# Mutating a nanobody against VNG_1401C

The target was UPF0179 protein VNG_1401C from Halobacterium salinarum.

Target sequence: MPITLLGPRLADPGTEFVYHGPADDCEGCPYRQQCLNLTEGVRYEVTDVREGGQVLDCAVHDEGAVAVDVEPTTIPATVPSKGAYAGSKGKLAGPCPHTECPSHEFCEPAGASFDTEYQIAEIDGEPPHDHCALDRDLTLVEFAPAER

Starting nanobody, numbered sequentially: QVQLQESGGGLVQPGGSLRLSCAASGFTFSPLYESWVRQAPGEGREWVSSIILSRGSTYYADSVKGRFTIARDNVKNTLYLLMDSLKSDDTAVYYCARKDRAGSKRESWGQGTQVTVSS

In silico complex, binder last:
Amino acid sequence: MPITLLGPRLADPGTEFVYHGPADDCEGCPYRQQCLNLTEGVRYEVTDVREGGQVLDCAVHDEGAVAVDVEPTTIPATVPSKGAYAGSKGKLAGPCPHTECPSHEFCEPAGASFDTEYQIAEIDGEPPHDHCALDRDLTLVEFAPAER
Amino acid sequence: QVQLQESGGGLVQPGGSLRLSCAASGFTFSPLYESWVRQAPGEGREWVSSIILSRGSTYYADSVKGRFTIARDNVKNTLYLLMDSLKSDDTAVYYCARKDRAGSKRESWGQGTQVTVSS
């Protein structure tokens, strides 16, 4: 189970984030190995907070850092409903210009690419929009965690 | 699992304001989104507003944009709908709904709270 350092505001079980790699300011940090223990582009969930949430000095986080356990998690995303089953593969339906749509963050999810097929781990059901402005028939699913 | 309880509905004059609350209780989950949906008598359900919990982004139906505000208190695990400039067309039962990642594949729904804008 990987361990990483997060700012105190993010160090709660259930918090999710996409790891984008080390910050430039991580050079010289005594906890650098823990900061670099994750895979870029992978979405993680905090599963536990270590040492009672003790705040450590960190060059990246102005308020210090807290050690947490994390696990890769699935990416919630919309896919075309046809052929969307747990255990099948799916792709994002394509980009959408309608940033006002409540599903937009699931149609263009952080951590997923439009040209990649993903294993569908689970079906979440209906997305939050009432009607898709592009007339797409969409299902909210969980893409399996990216692997290296 | 999660239980949702709406409150804050009532009778109000046109142009008036109300604040609806939706308290979530039960178990801690990783919610994907929360929504307000309304239903007038004899009508289908109409989506009103949503908040996407990953970034806190808010969304509104055109019919309420500029008049209603969705907000969430993460500490109290409570969703709000602040309604201003109410019109007779806003008369409906208002439901909160919540989609959780690890919970049931169906949305969880409250029992609803009646909003009546008097004529």
């Amino acid at each position: 189970m990987p361990i990483t350092l997060l700012g105190p505001r993010l160090a709660d079980p259930g918090t999710e984030f996409v790891y984008h790699g080390p910050a430039d300011d991580c050079e010289g940090c005594p906890y650098r190995q823990q900061c670099l223990n994750l895979t870029e582009g992978v979405r993680y969930e905090v599963t536990d907070v270590r040492e009672g949430g003790q705040v450590l000095d960190c060059a990246v986080h102005d308020e210090g850092a807290v050690a947490v356990d994390v696990e890769p998690t699935t990416i919630p995303a919309t896919v075309p409903s046809k052929g969307a089953y747990a255990g099948s593969k799916g792709k994002l339906a394509g980009p959408c210009p309608h940033t006002e749509c409540p599903s937009h963050e699931f149609c263009e999810p952080a951590g997923a690419s439009f040209d990649t097929e993903y294993q569908i781990a689970e079906i979440d059901g209906e997305p939050p929009h009432d009607h898709c402005a592009l007339d797409r028939d969409l299902t909210l699913v969980e893409f399996a965690p990216a692997e290296r | 699992q999660v239980q949702l309880q709406e409150s804050g509905g009532g009778l109000v004059q046109p142009g008036g304001s109300l604040r609806l609350s939706c308290a979530a209780s039960g178990f801690t989950f990783s919610p994907l989104y929360e929504s307000w949906v309304r239903q007038a008598p004899g009508e289908g359900r109409e989506w009103v507003s949503s908040i996407i919990l990953s970034r806190g982004s808010t969304y509104y139906a055109d019919s309420v944009k500029g008049r209603f505000t969705i907000a969430r208190d993460n500490v109290k695990n409570t969703l709000y709908l602040l309604m201003d400039s109410l019109k007779s067309d806003d008369t409906a039962v208002y439901y909160c709904a919540r989609k959780d990642r690890a919970g049931s594949k169906r949305e969880s729904w409250g029992q609803g709270t009646q909003v009546t804008v008097s004529s």

Every structure and effect on binding here came from a prediction model, not a measurement.

## Trial 1: S57->T, K99->Q, K105->G

The nanobody's S57 hydrogen-bonded to target E105, K99 bonded to the backbone of target D124, and K105 lay against target I123. With all three mutated, computed binding fell sharply, so the starting design stayed. The model could not place the variant reliably, leaving the cause unclear.

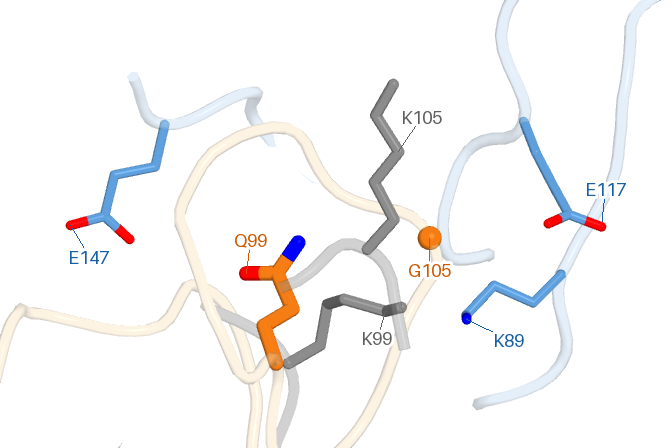
K105->G and K99->Q with target K89, E117 and E147, showing old side chains in gray, new ones in orange and target residues in blue. Only one of the repeated predictions is pictured each time, with dashes for its possible hydrogen bonds; a bond that most other predictions lack is treated as absent in the text.

## Trial 2: K99->L, A102->G

In CDR3, K99 contacted target D124, while A102 had no steady partner. The variant ranked far better and became the best design so far. L99 rested against target D124 and G125, G102 made a backbone hydrogen bond to D124, and nanobody L32 reached target L140. Glycine may have let the loop settle closer, though neither mutation was tested alone.

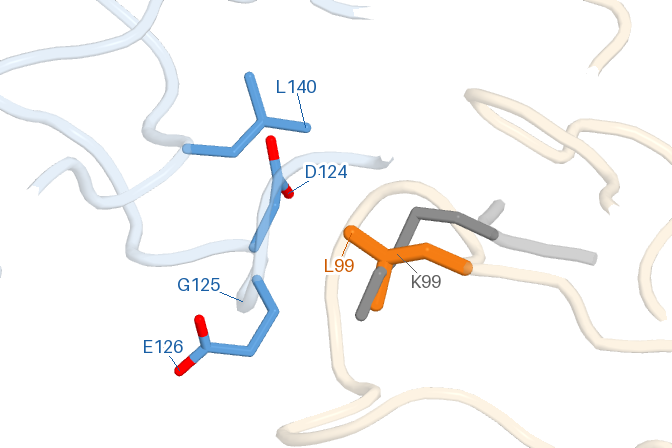
K99->L with target D124, G125, E126 and L140.

## Trial 3: R101->Y

R101 in CDR3 formed salt bridges with target E16 and E142, bonded to T74's backbone and touched P76. Tyrosine left the nanobody far less likely to bind, by the model, and was dropped. No dependable pose emerged, probably because a neutral ring cannot replace a positive charge between two glutamates.

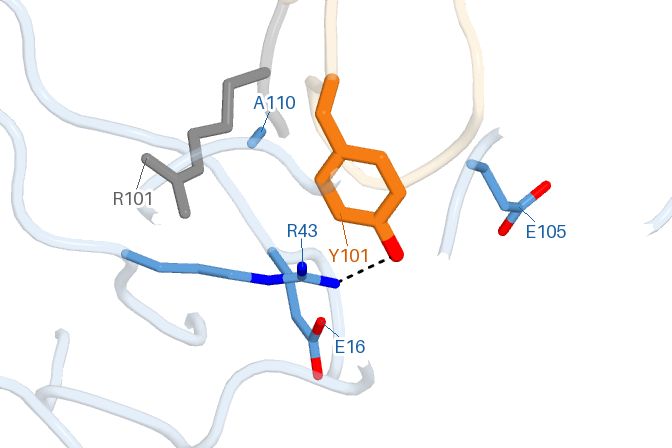
R101->Y with target E16, R43, E105 and A110.

## Trial 4: Y59->V, R101->D, G103->M

CDR2's Y59 covered target E100, C101 and P102 and bonded to E105. In CDR3, R101 bridged the two glutamates and G103 grazed target E122. This set underperformed badly in silico and was discarded. Its placement was uncertain; the glutamates would plausibly repel aspartate, but the other mutations may also have hurt.

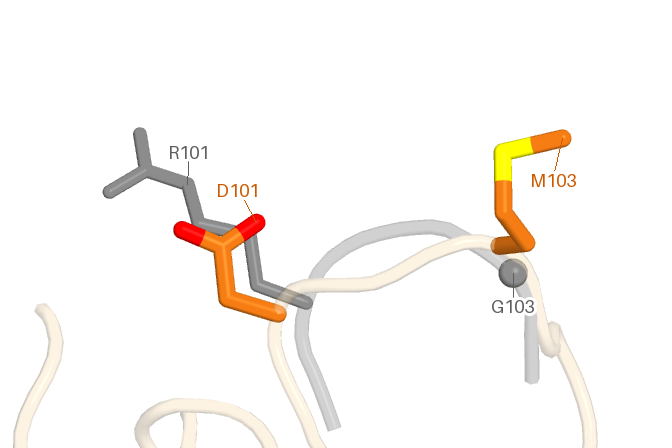
R101->D and G103->M in close-up.

## Trial 5: S104->G, K105->G, E107->P

Further along CDR3, S104 and K105 only brushed the target strand from I123 to G125, and E107 had no stable contact. Computed binding went up, and all three mutations were kept. G104 made backbone-to-backbone hydrogen bonds with target I123 and D124, G105 did likewise with target E126, and P107 leaned on E126. A closer fit may have helped, as may shedding a negative charge near this acidic stretch.

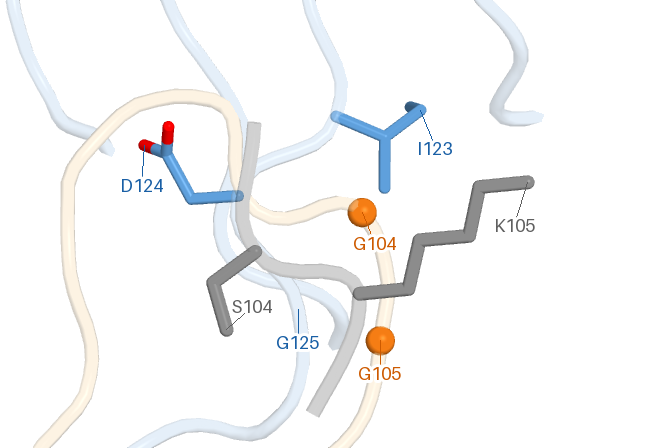
K105->G and S104->G with target I123, D124 and G125.

## Trial 6: P31->T, I52->V, G103->S

CDR1's P31 had no steady partner, CDR2's I52 sat against target E105 and F106, and G103 skimmed target I123 and D124. The variant ranked about the same and was not adopted. V52 kept isoleucine's partners, suggesting that a smaller hydrophobic side chain sufficed. Nanobody R55 gained a salt bridge to target E105, without net benefit.

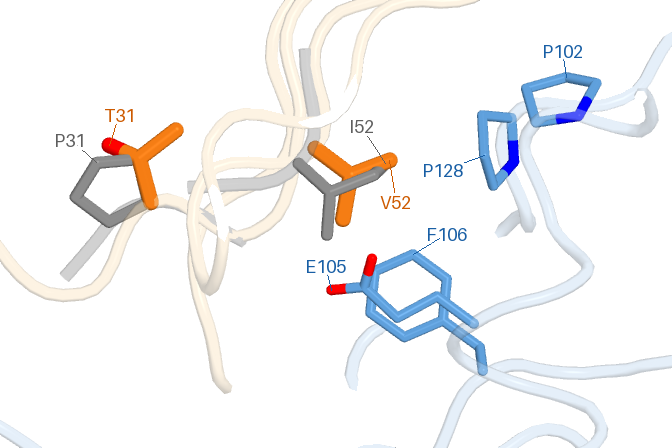
I52->V and P31->T with target P102, E105, F106 and P128.

## Trial 7: Y33->L, R101->Y, G104->K

CDR1's Y33 bonded to the backbone of target E126 and lay against P127, P128 and L140. Nanobody R101 held its salt bridges, and G104 paired with the target strand. The combination ranked far worse and was set aside. It had no reliable pose, and R101->Y, already damaging alone, could have been enough to explain that.

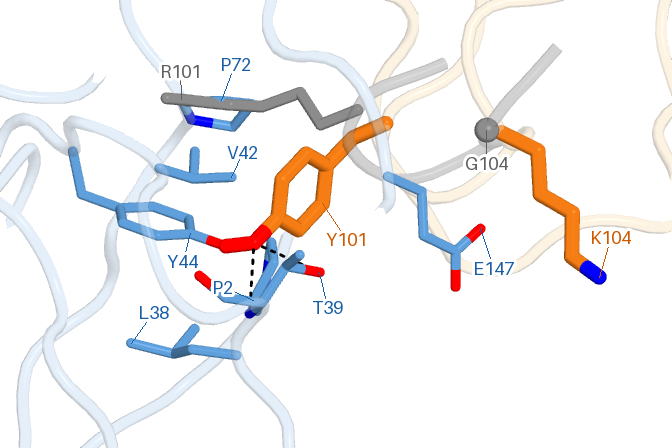
R101->Y and G104->K with target residues including L38, Y44 and P72.

## Trial 8: F29->S, I52->V

F29 in CDR1 made no lasting contact, while I52 touched target E105 and F106. Computed binding held roughly level, so the best design so far stood. Valine again kept both contacts, and nanobody R55 again bridged to E105. Target F106 traded nanobody L32 for Y33, apparently an even exchange.

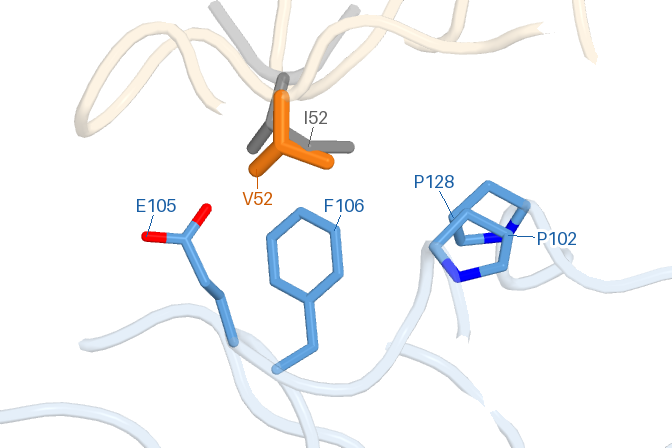
I52->V with target P102, E105, F106 and P128.

## Trial 9: P31->T, I52->V

Nanobody P31 lacked a regular partner, and I52 met target E105 and F106. This pair performed about as well in silico as the best design so far and was not retained. V52 kept only F106, while nanobody Y33, R55 and R101 gained contacts. G104 and G105 lost their backbone bonds to the target, suggesting that those were dispensable or compensated for.

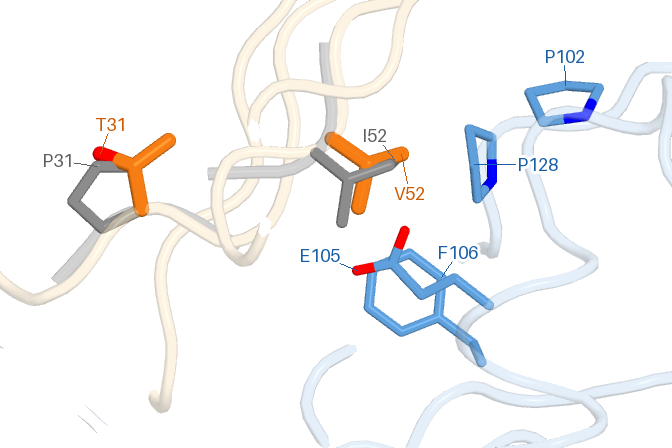
I52->V and P31->T with target P102, E105, F106 and P128.

## Trial 10: G103->S

G103 in CDR3 made only glancing contact with target I123 and D124. Serine ranked slightly better and was carried forward. It touched the same residues just as lightly, so the contacts did not explain the gain.

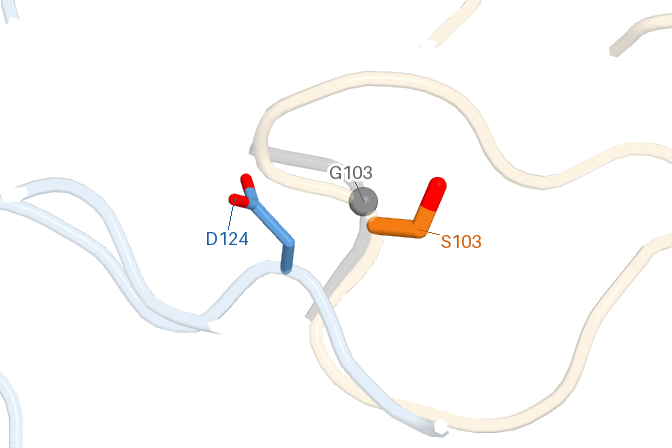
G103->S with target D124.

## Trial 11: S57->Y, R106->Y

CDR2's S57 hydrogen-bonded to target E105, and CDR3's R106 formed a salt bridge with target E126. With two tyrosines, computed binding dropped steeply, and both were rejected. The model found no convincing pose. Crowding at position 57, the lost charge at 106, or both could have been responsible.

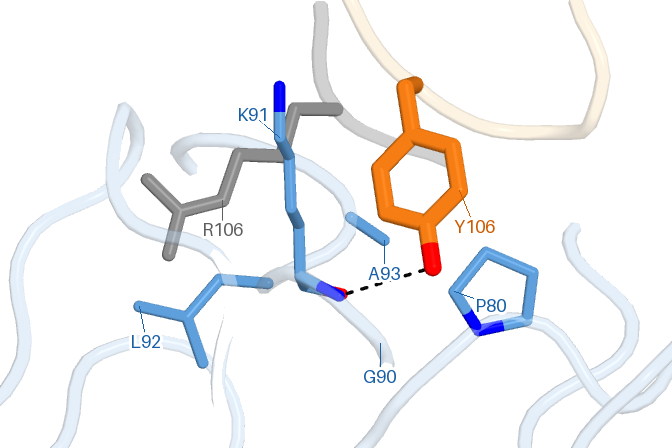
R106->Y with target P80, G90, K91, L92 and A93.

## Trial 12: Y33->W, L99->K

Nanobody Y33 contacted target E126 through P128 and L140, while L99 lay on target D124 and G125. By the model, the variant was about equally likely to bind, and it was not kept. W33 preserved the E126 backbone bond and proline packing, and K99 regained its bond to D124. Lysine's harmless return hinted that G102 mattered more in trial 2, though tryptophan could have masked a cost.

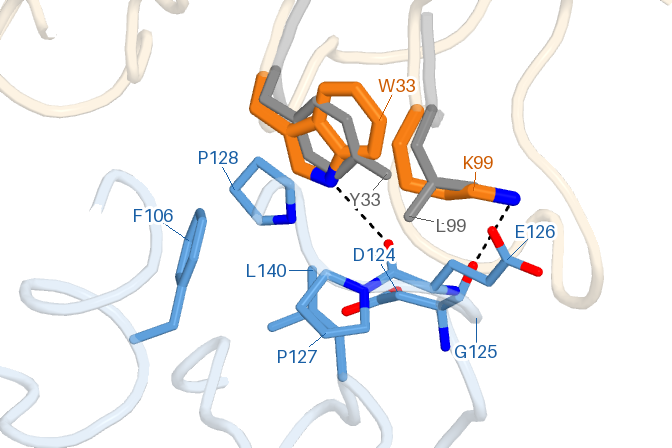
Y33->W and L99->K with target F106, D124 through P128, and L140.

## Trial 13: F29->S, E34->M, L53->F

F29 and E34 in CDR1 and L53 in CDR2 all lacked steady target contacts. The trio slightly outperformed the best design so far in silico and replaced it. F53 grazed target G14, and neighboring S54 settled against target E16. A small shift in CDR2 might have helped, but no single mutation could be credited.

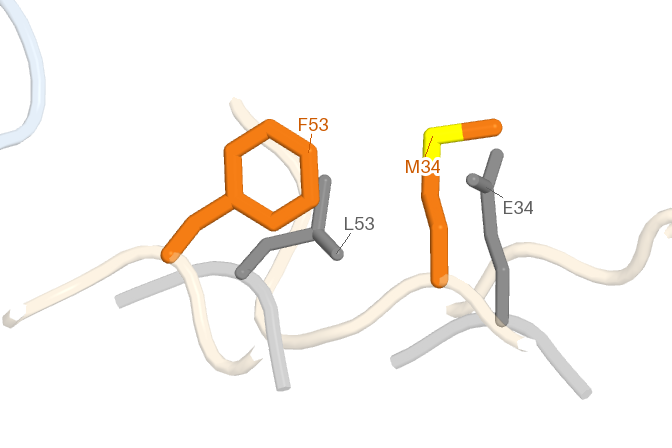
L53->F and E34->M in close-up.

## Trial 14: S57->T, G104->S, G105->R

Nanobody S57 bonded to target E105, while G104 and G105 paired with the target backbone at I123, D124 and E126. Computed binding hardly moved, and the mutations were left behind. T57 and S104 preserved their positions' hydrogen bonds, whereas R105 only brushed the target. Nanobody S103 gained a bond to D124's backbone, perhaps offsetting that loss.

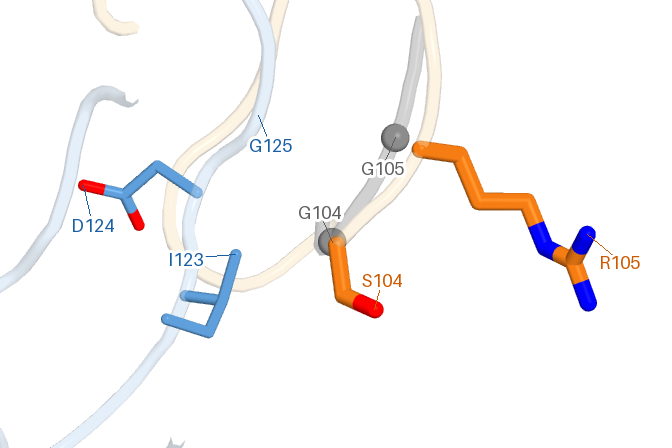
G104->S and G105->R with target I123, D124 and G125.

## Trial 15: G102->A, G104->S, P107->I

In CDR3, G102 bonded to target D124, G104 to target I123 and D124, and P107 rested on target E126. The variant ranked far worse and was dropped. No trustworthy pose remained. Since S104 had been tolerated in trial 14, the likelier cause was losing G102's flexibility or P107's constraint on the loop.

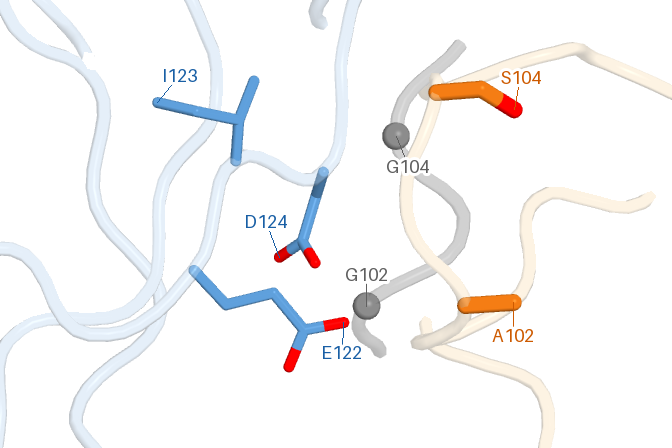
G104->S and G102->A with target E122, I123 and D124.

## Trial 16: L32->H, R101->F, G104->K

CDR1's L32 nestled against target P76, D124 and L140. Nanobody R101 bridged target E16 and E142, and G104 bonded to the strand. The result was much less likely to bind, by the model, and was discarded. Its pose was unresolved; losing arginine's charge was again a plausible cause, although the other mutations may have contributed.

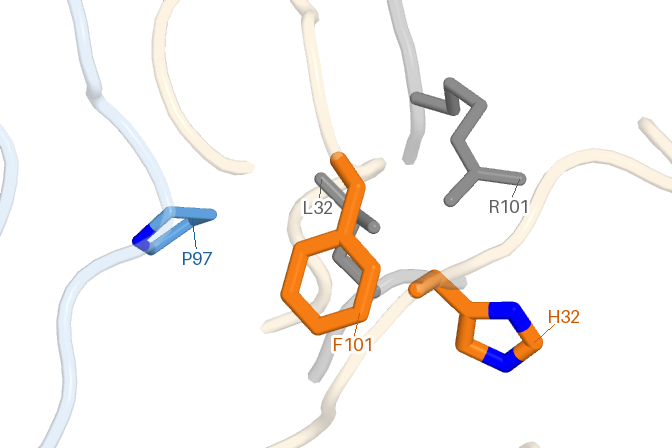
R101->F and L32->H with target P97.

## What this target wants from a binder

The best design overall came from trial 13 and ranked far better than the start. It carried F29->S, E34->M, L53->F, K99->L, A102->G, G103->S, S104->G, K105->G and E107->P.

Final nanobody: QVQLQESGGGLVQPGGSLRLSCAASGFTSSPLYMSWVRQAPGEGREWVSSIIFSRGSTYYADSVKGRFTIARDNVKNTLYLLMDSLKSDDTAVYYCARLDRGSGGRPSWGQGTQVTVSS

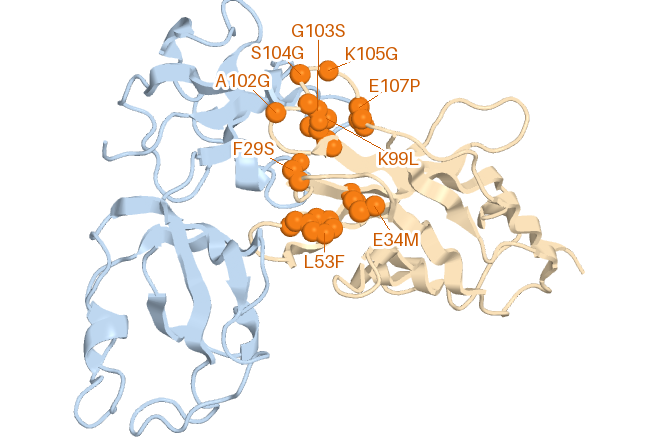
The final complex, with the target in pale blue, the nanobody in pale orange and mutated side chains as orange spheres.

Most clearly, the predictions favored arginine at nanobody position 101, facing target E16 and E142. They also favored a CDR3 running closely along target I123 to E126, with glycine at 102, small residues at 103 and 104, arginine at 106 and proline at 107, although most of that evidence came from combined mutations.

Elsewhere, the favored designs kept nanobody L32 against target P76 and L140, and W47 and Y59 around target P102. The model accepted tyrosine or tryptophan at 33 against target P127 and P128, isoleucine or valine at 52 against target F106, and serine or threonine at 57 bonding to target E105.

The predictions argued against replacing R101 with an aromatic or acidic residue. Less certainly, they discouraged bulk at 57, losing the charge at 106, and replacing G102 and P107 together.